Side-chain swaps in a minibinder against a rhodanese-like protein

The target was a rhodanese-like domain-containing protein from Ilyomonas limi, possibly a single domain of it: MRPAITKQEVQLLQQTNASVKMVDIRAIEEYEKQHIPRVMNIPAEHLNDNLIVFDREDIIVCICTHGKERSQQAAELLYHQGFKNTFYLLGGTAGWLNQETPLAKASTDISLLHLEAAMNNREN

The starting design was an 81-residue helical minibinder: SEEEEKEELKAFYEEVGMTEEELQKGYERQLELYEKHGSVPEALKELYEEFKREGKPILSLLAFIRMVLLMARIAERRAAQ

Computed backbone of the complex, before any changes:
Amino acid sequence: MRPAITKQEVQLLQQTNASVKMVDIRAIEEYEKQHIPRVMNIPAEHLNDNLIVFDREDIIVCICTHGKERSQQAAELLYHQGFKNTFYLLGGTAGWLNQETPLAKASTDISLLHLEAAMNNREN
Amino acid sequence: SEEEEKEELKAFYEEVGMTEEELQKGYERQLELYEKHGSVPEALKELYEEFKREGKPILSLLAFIRMVLLMARIAERRAAQ
């Protein structure tokens, strides 16, 4: 099964040079009501007809409203078409729009990461 | 719990084919890059380029990101005690 990916993970990847393509796979009507800003819409039934928008090395994030069966199935379809870095967004559009951006906390916790690394090395 | 989160991370990096040794080396490399750049996003940017040059799958980088985020949550929780 294709793994889920979180907003925080997507945002960290977007700050690298990785090619991240977020795609909303809902019907156009749902997309137009509310969607994540600057995310393209390709309804799930049209994914096979629109594969040219993706490159094989893209990190593709499939998005529906809540991050359940529809986006999981879209990610599986793209994986079987040769796009091996395909995920579905945990929590979907609703989850993304209701979450704060936690990046500032991650950057301030690096000293605590040093402590955990030392503890893990002792147990190895 | 903290133990359950660590077990979930272990299951994930084993599923992607990463050894514990490879994860530890990546973590040590991230610390070096963090000291160089002073920020997690910039350190991850350089680590991504290293993974790309070595032909490592992107899921390996995601396993590392998940470890970093787990450790940040654990540290934050312990600091709040």

The site centered on the target helix bearing Q8, E9, L12, L13, Q15 and T16, with nearby loops and the strand residues I59 and F87. The binder's third helix met the end of that helix. From its fourth, I58, L59, L62, I65 and L69 formed a hydrophobic ridge, and R66 made a salt bridge with target E9.

Nothing was measured: every structure and outcome here came from a prediction model. Each step applied swaps to the binder and compared the result with the working design, the best up to that point.

Step 1 made the swap Y13->F in the first helix, where the tyrosine had no stable target contact. The variant was predicted to bind better and became the working design. F13 made no stable contact either, and in a shifted pose binder L44 and Y48 lost touch with target L12 and T16, respectively. Removing the hydroxyl may have helped the binder's own packing, but the contacts did not explain the gain.

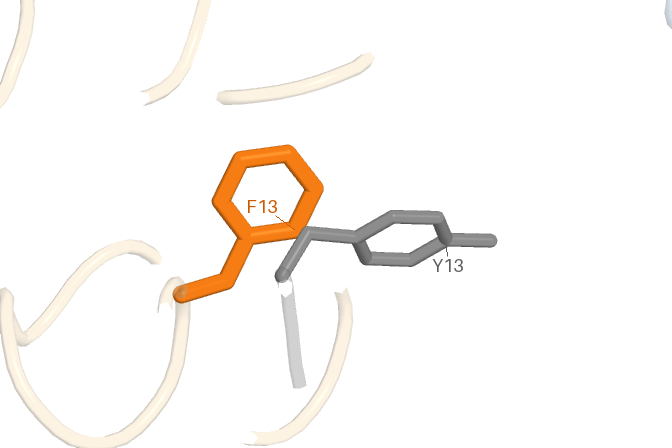
Y13->F, with the old side chain gray and the new one orange; target residues, blue in these close-ups, are too distant to appear here. In every panel, a dashed line is a polar contact in that particular model; the discussion ignores those that don't recur across predictions.

Step 2 combined Q30->Y, away from the target, with Y48->K, whose ring had rested against target N17 and A18. The pair outperformed the working design in silico and was kept. The pose moved, Y30 grazed target L113, and K48 lay along target T16 and A18, hydrogen-bonding to the T16 backbone. Lysine plausibly suited the exposed carbonyls at this helix end, although neither swap was tested alone.

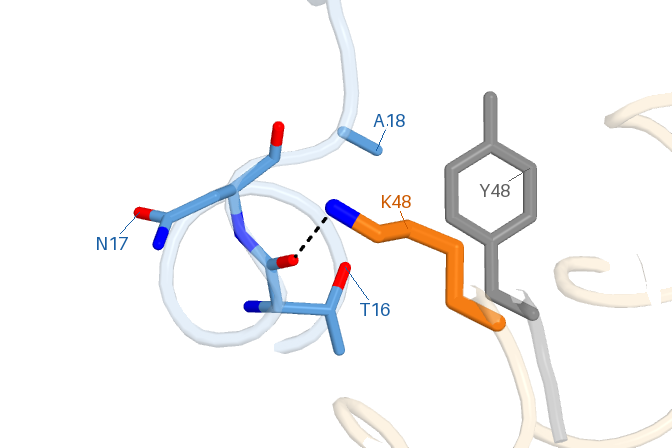
Y48->K beside target T16, N17 and A18.

Step 3 introduced L31->F and L61->F. L31 had brushed target H114 and A117, and L61 had contacted target T16. Predicted binding was about the same, so neither was kept. F31 sat more firmly on its partners and F61 also reached target L13, but binder I65 and L69 slipped off target E9, perhaps offsetting these gains.

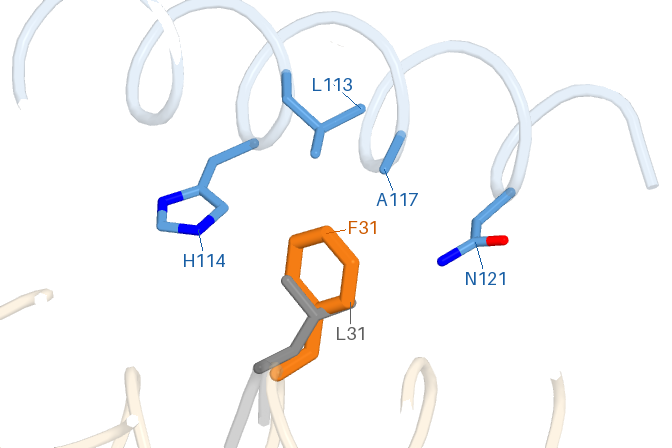
L31->F with target L113, H114, A117 and N121.

Step 4 tried L44->F, I65->F and A72->M. I65 had covered target E9, L12 and L13, while L44 lightly touched target T16 and A72 skimmed target L112 and L113. This design was predicted to bind far worse and was discarded. F44 met target L12, M72 reached target A106 and L113, and F65 exchanged target L13 for Q8. Binder L69 lost target E9 and L12, suggesting that the added bulk displaced the ridge.

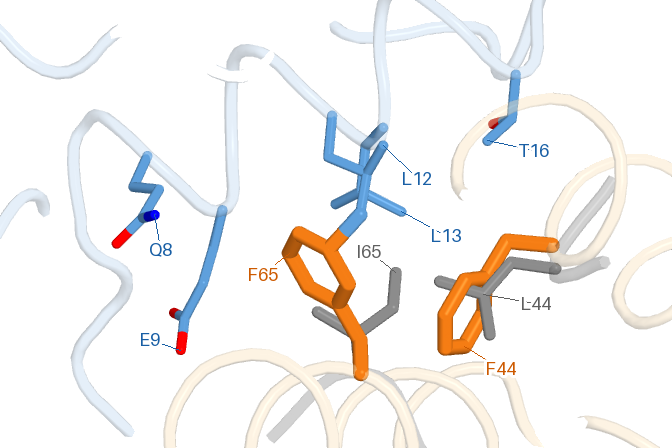
I65->F and L44->F against target Q8, E9, L12, L13 and T16.

In step 5 the swaps were V68->I, L69->R and A72->H. L69 had lain across target Q8, E9 and L12, and the other two had been in marginal contact around target L113. The variant underperformed badly in silico and was dropped. I68 met target A106, H72 hydrogen-bonded to the target K105 backbone, and R69 formed a salt bridge with target E9 but left L12. Exposed polar bonds may have been poor compensation for hydrophobic cover.

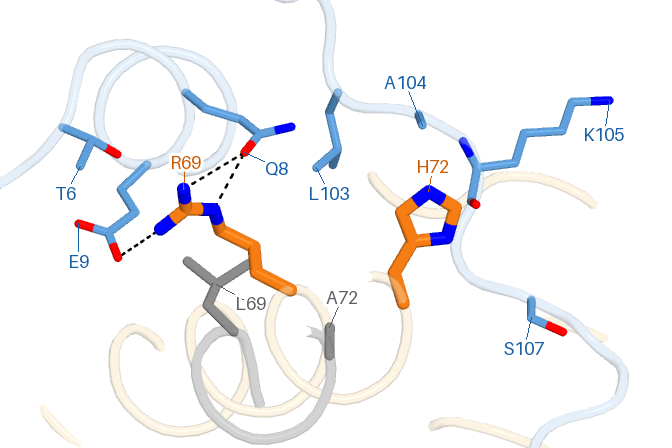
L69->R and A72->H near target Q8, E9 and K105.

Step 6 brought together L62->Q, I65->V and R78->L. L62 had nestled among target I5, E9 and F87, I65 had spanned target E9, L12 and L13, and R78 had no lasting contact. Binding was predicted to be far worse, and the swaps were rejected. No reliable pose emerged. Making one ridge residue polar while shortening its neighbor probably weakened the interface core.

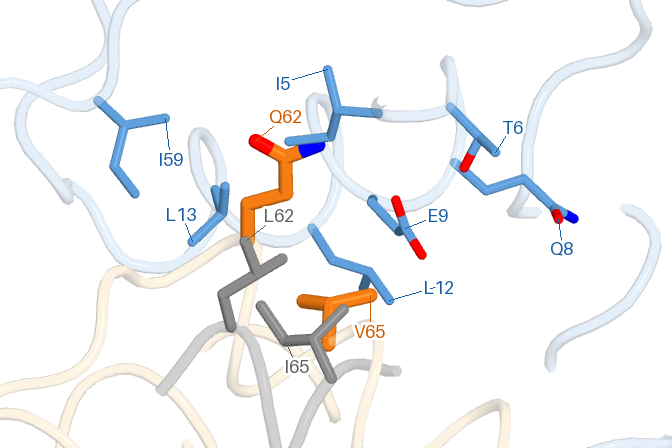
L62->Q and I65->V, laid onto the earlier design's pose, with target I5, E9, L12 and L13.

Step 7 paired Y30->F, at the edge of target L113, with G38->D, in a loop clear of the target. The result matched the working design in silico and was not adopted. The pose shifted and neither new residue held a contact, suggesting that the Y30 hydroxyl mattered little.

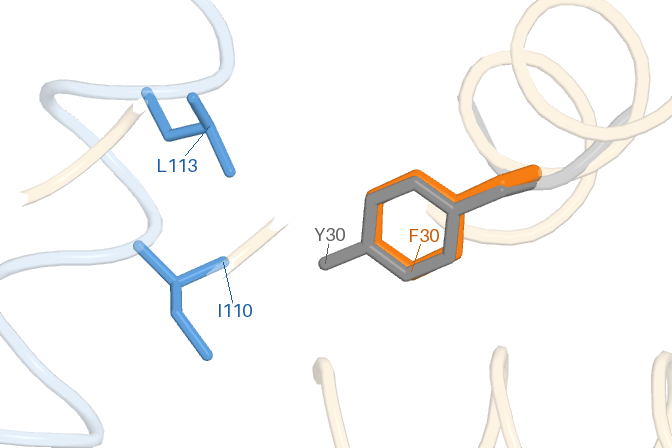
Y30->F near target I110 and L113.

Step 8 made M67->A and A75->E. M67 had no persistent contact, and A75 had leaned on target L112. The variant was predicted to bind better, and both swaps were carried forward. A67 made no contact, while E75 lay against the like-charged target E116, which did not explain a gain. Repositioning may have helped: binder Y30 and V40 picked up target H114 and I110, although binder I65 and L69 left target E9.

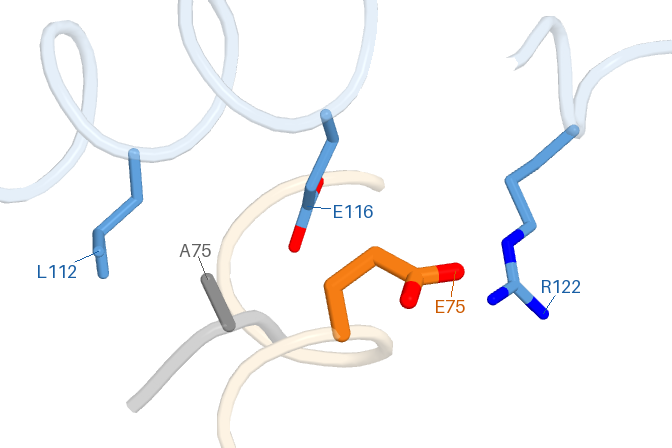
A75->E with target L112, E116 and R122.

Step 9 tested L59->K, L61->M and R78->M. L59 had rested on target N85 and F87, L61 on target L13 and T16, and R78 on nothing consistently. The set underperformed by a wide margin in silico and was abandoned. The model could not place it with confidence. Putting a charge against target F87 was a plausible cause, though the other swaps may have contributed.

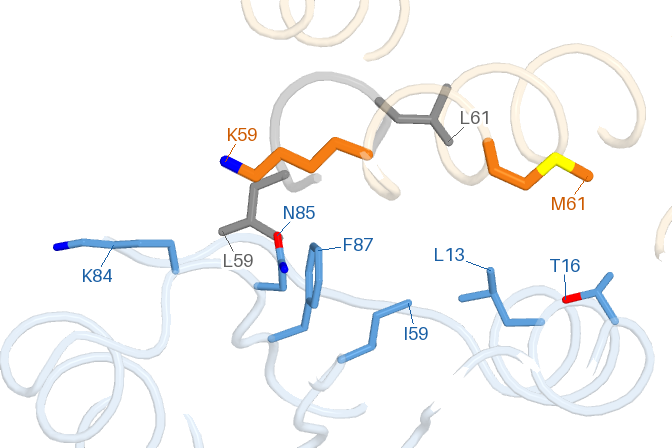
L59->K and L61->M with target L13, T16, N85 and F87.

Step 10 combined E15->F, S60->W and F64->V. Only E15 had engaged the target, through a salt bridge with R2. This variant outperformed the working design in silico and replaced it. F15 settled against target P3, while W60 and V64 had no stable target contact. In the new pose binder K48 gained a hydrogen bond to the target N17 backbone and binder I65 regained target E9, though some other contacts lapsed. Ring-on-proline packing, internal repacking or both could have been responsible.

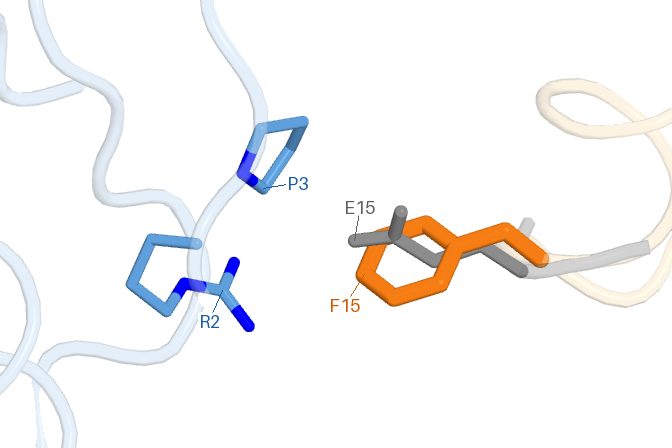
E15->F beside target R2 and P3, with the old binder laid onto the new pose.

Step 11 introduced K45->Y, which had touched target T16, and E76->A, which had no regular partner. Predicted binding hardly changed, and the working design stood. Y45 extended to target N17, but binder K48 lost its hydrogen bond there, so one contact may simply have replaced another.

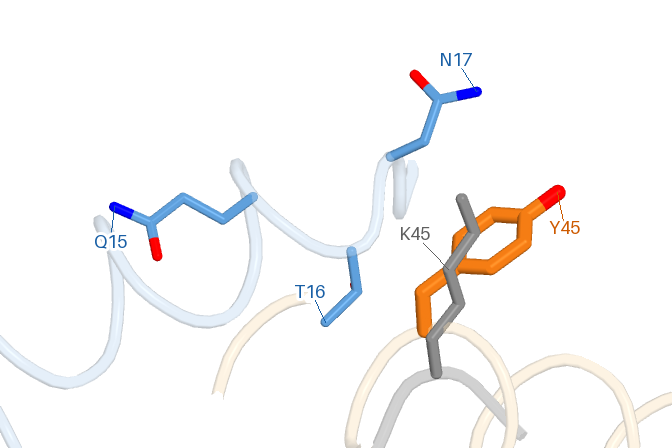
K45->Y with target Q15, T16 and N17.

Step 12 applied Q24->E and K48->R. Q24 had hydrogen-bonded to target H114 and the E116 backbone, and K48 to the backbone of target T16 and N17. The variant performed comparably in silico and was set aside. E24 lay by target L112 and the like-charged E116, and R48 covered target T16 through A18, both without hydrogen bonds. New contacts elsewhere, including binder F13 with target M119, may have compensated.

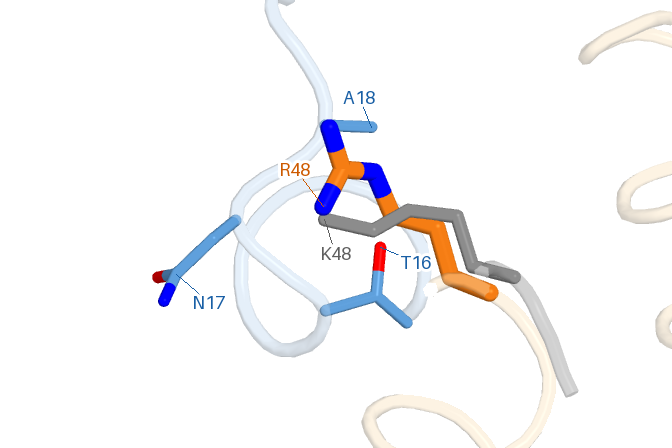
K48->R with target T16, N17 and A18.

Step 13 paired K48->R, from the same backbone-bonded lysine, with R78->E, which had grazed target L112. Binding was predicted to be similar, and neither was retained. Here R48 kept the bond to target T16, and E78 had no contact. Either long basic side chain seemed acceptable at position 48.

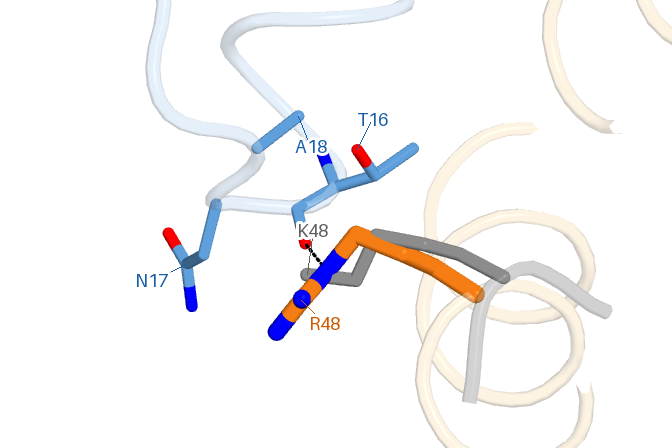
K48->R in this variant, beside target T16, N17 and A18.

Step 14 made I65->R, R66->N and I74->P. I65 had contacted target E9, L12 and L13, R66 had bonded to target E9 and the A4 backbone, and I74 had skimmed target A118. The design was predicted to bind far worse and was discarded. It had no dependable pose. A charge in the ridge, removal of the salt bridge and a helix-breaking proline were all possible causes.

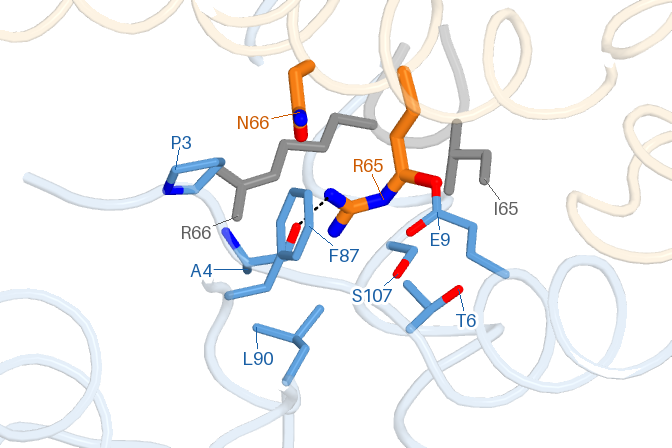
I65->R and R66->N near target A4, T6, E9 and F87.

Step 15 tried E28->L, L31->A and Y34->H. E28 had been free of the target, L31 had met target L113, and Y34 had brushed target T108. The variant tied in silico and was not kept. L28 found target L112, A31 lost contact, and H34 sat closer against target T108. This face of the second helix appeared tolerant.

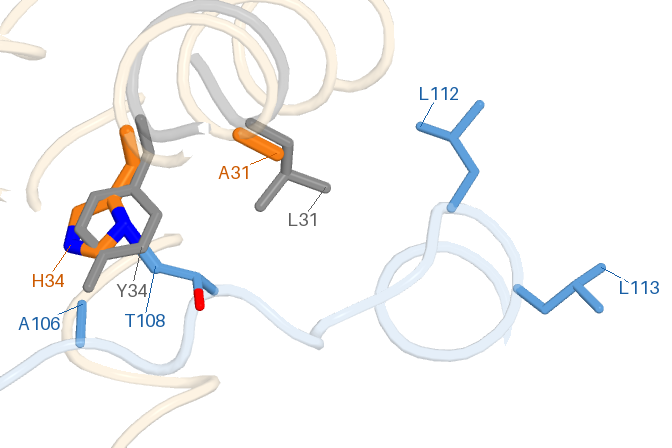
Y34->H and L31->A with target A106, T108, L112 and L113.

Step 16 combined M71->E and E75->A. M71 had lain among target L112, L115 and A118, and E75 had hydrogen-bonded to target S107, near the like-charged D109. Predicted binding was essentially unchanged, leaving the working design in place. The pose shifted and neither new residue held the target, suggesting that these contacts were dispensable.

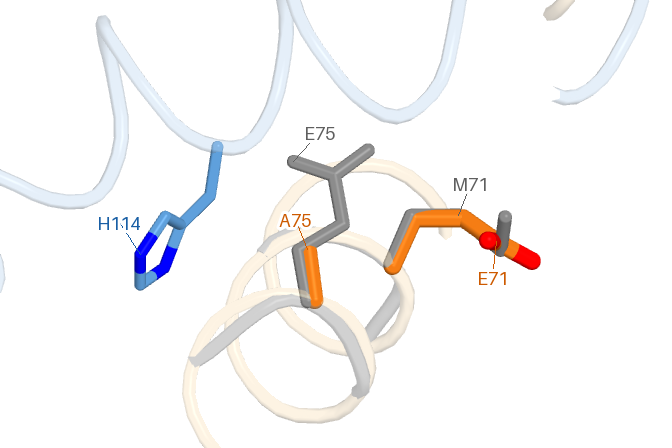
M71->E and E75->A with target H114, the old binder laid onto the new pose.

Step 17 paired E20->D, which had lightly touched target E116 and M119, with L59->Q, which had rested on target N85 and F87. The variant underperformed in silico and was rejected. D20 made no contact, and Q59 hydrogen-bonded to target N85 and the K84 backbone but left F87. Together with step 9, this suggested that position 59 favored a hydrophobic side chain, though neither step isolated it.

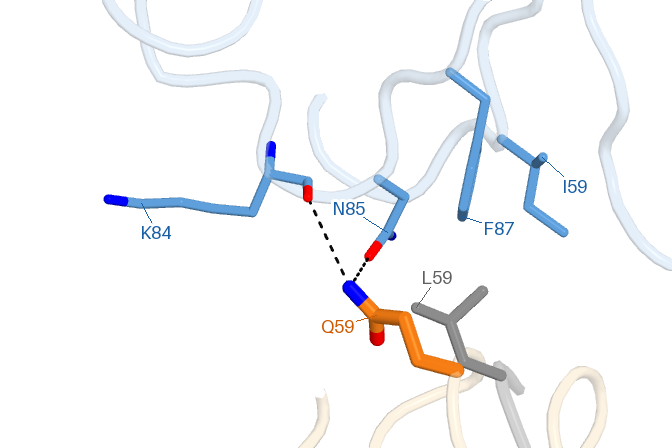
L59->Q with target I59, K84, N85 and F87.

Step 18 made only I65->L, at the contact with target E9, L12 and L13. The variant was predicted to bind about as well, and isoleucine stayed. L65 kept the same partners, although binder L61 lost target T16 and binder L62 lost target E9. An aliphatic side chain of equal size apparently served equally well.

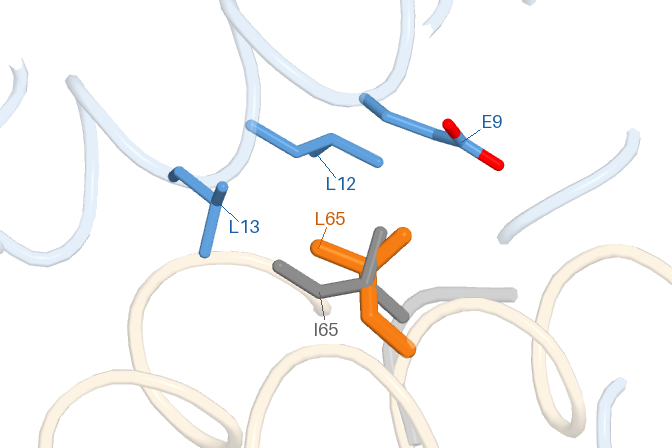
I65->L against target E9, L12 and L13.

The best design overall came from step 10 and carried Y13->F, E15->F, Q30->Y, Y48->K, S60->W, F64->V, M67->A and A75->E. It was predicted to bind far better than the start, with a confidently modelled interface.

Its sequence was: SEEEEKEELKAFFEFVGMTEEELQKGYERYLELYEKHGSVPEALKELKEEFKREGKPILWLLAVIRAVLLMARIEERRAAQ

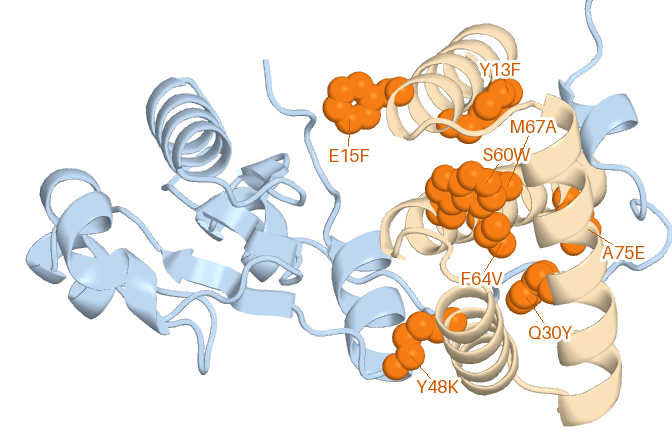
The final complex, with the target pale blue, the binder pale orange and side chains that differ from the start as orange spheres.

The predictions favored a ridge of medium-sized aliphatic side chains on the binder's fourth helix: L59 against target F87, L62 against target I5 and F87, isoleucine or leucine at 65 over target L12 and L13, and L69 against target Q8 and L12. The best design also retained R66 paired with target E9, had lysine at 48 (arginine was tolerated) against the target T16 backbone, and set F15 on target P3. Contacts with the target's tail, from about S107 onward, varied with little predicted effect. The changes to avoid were polar or charged residues in the ridge, even ones forming new bonds, and added bulk around target L12, bearing in mind that each was tested only alongside other swaps.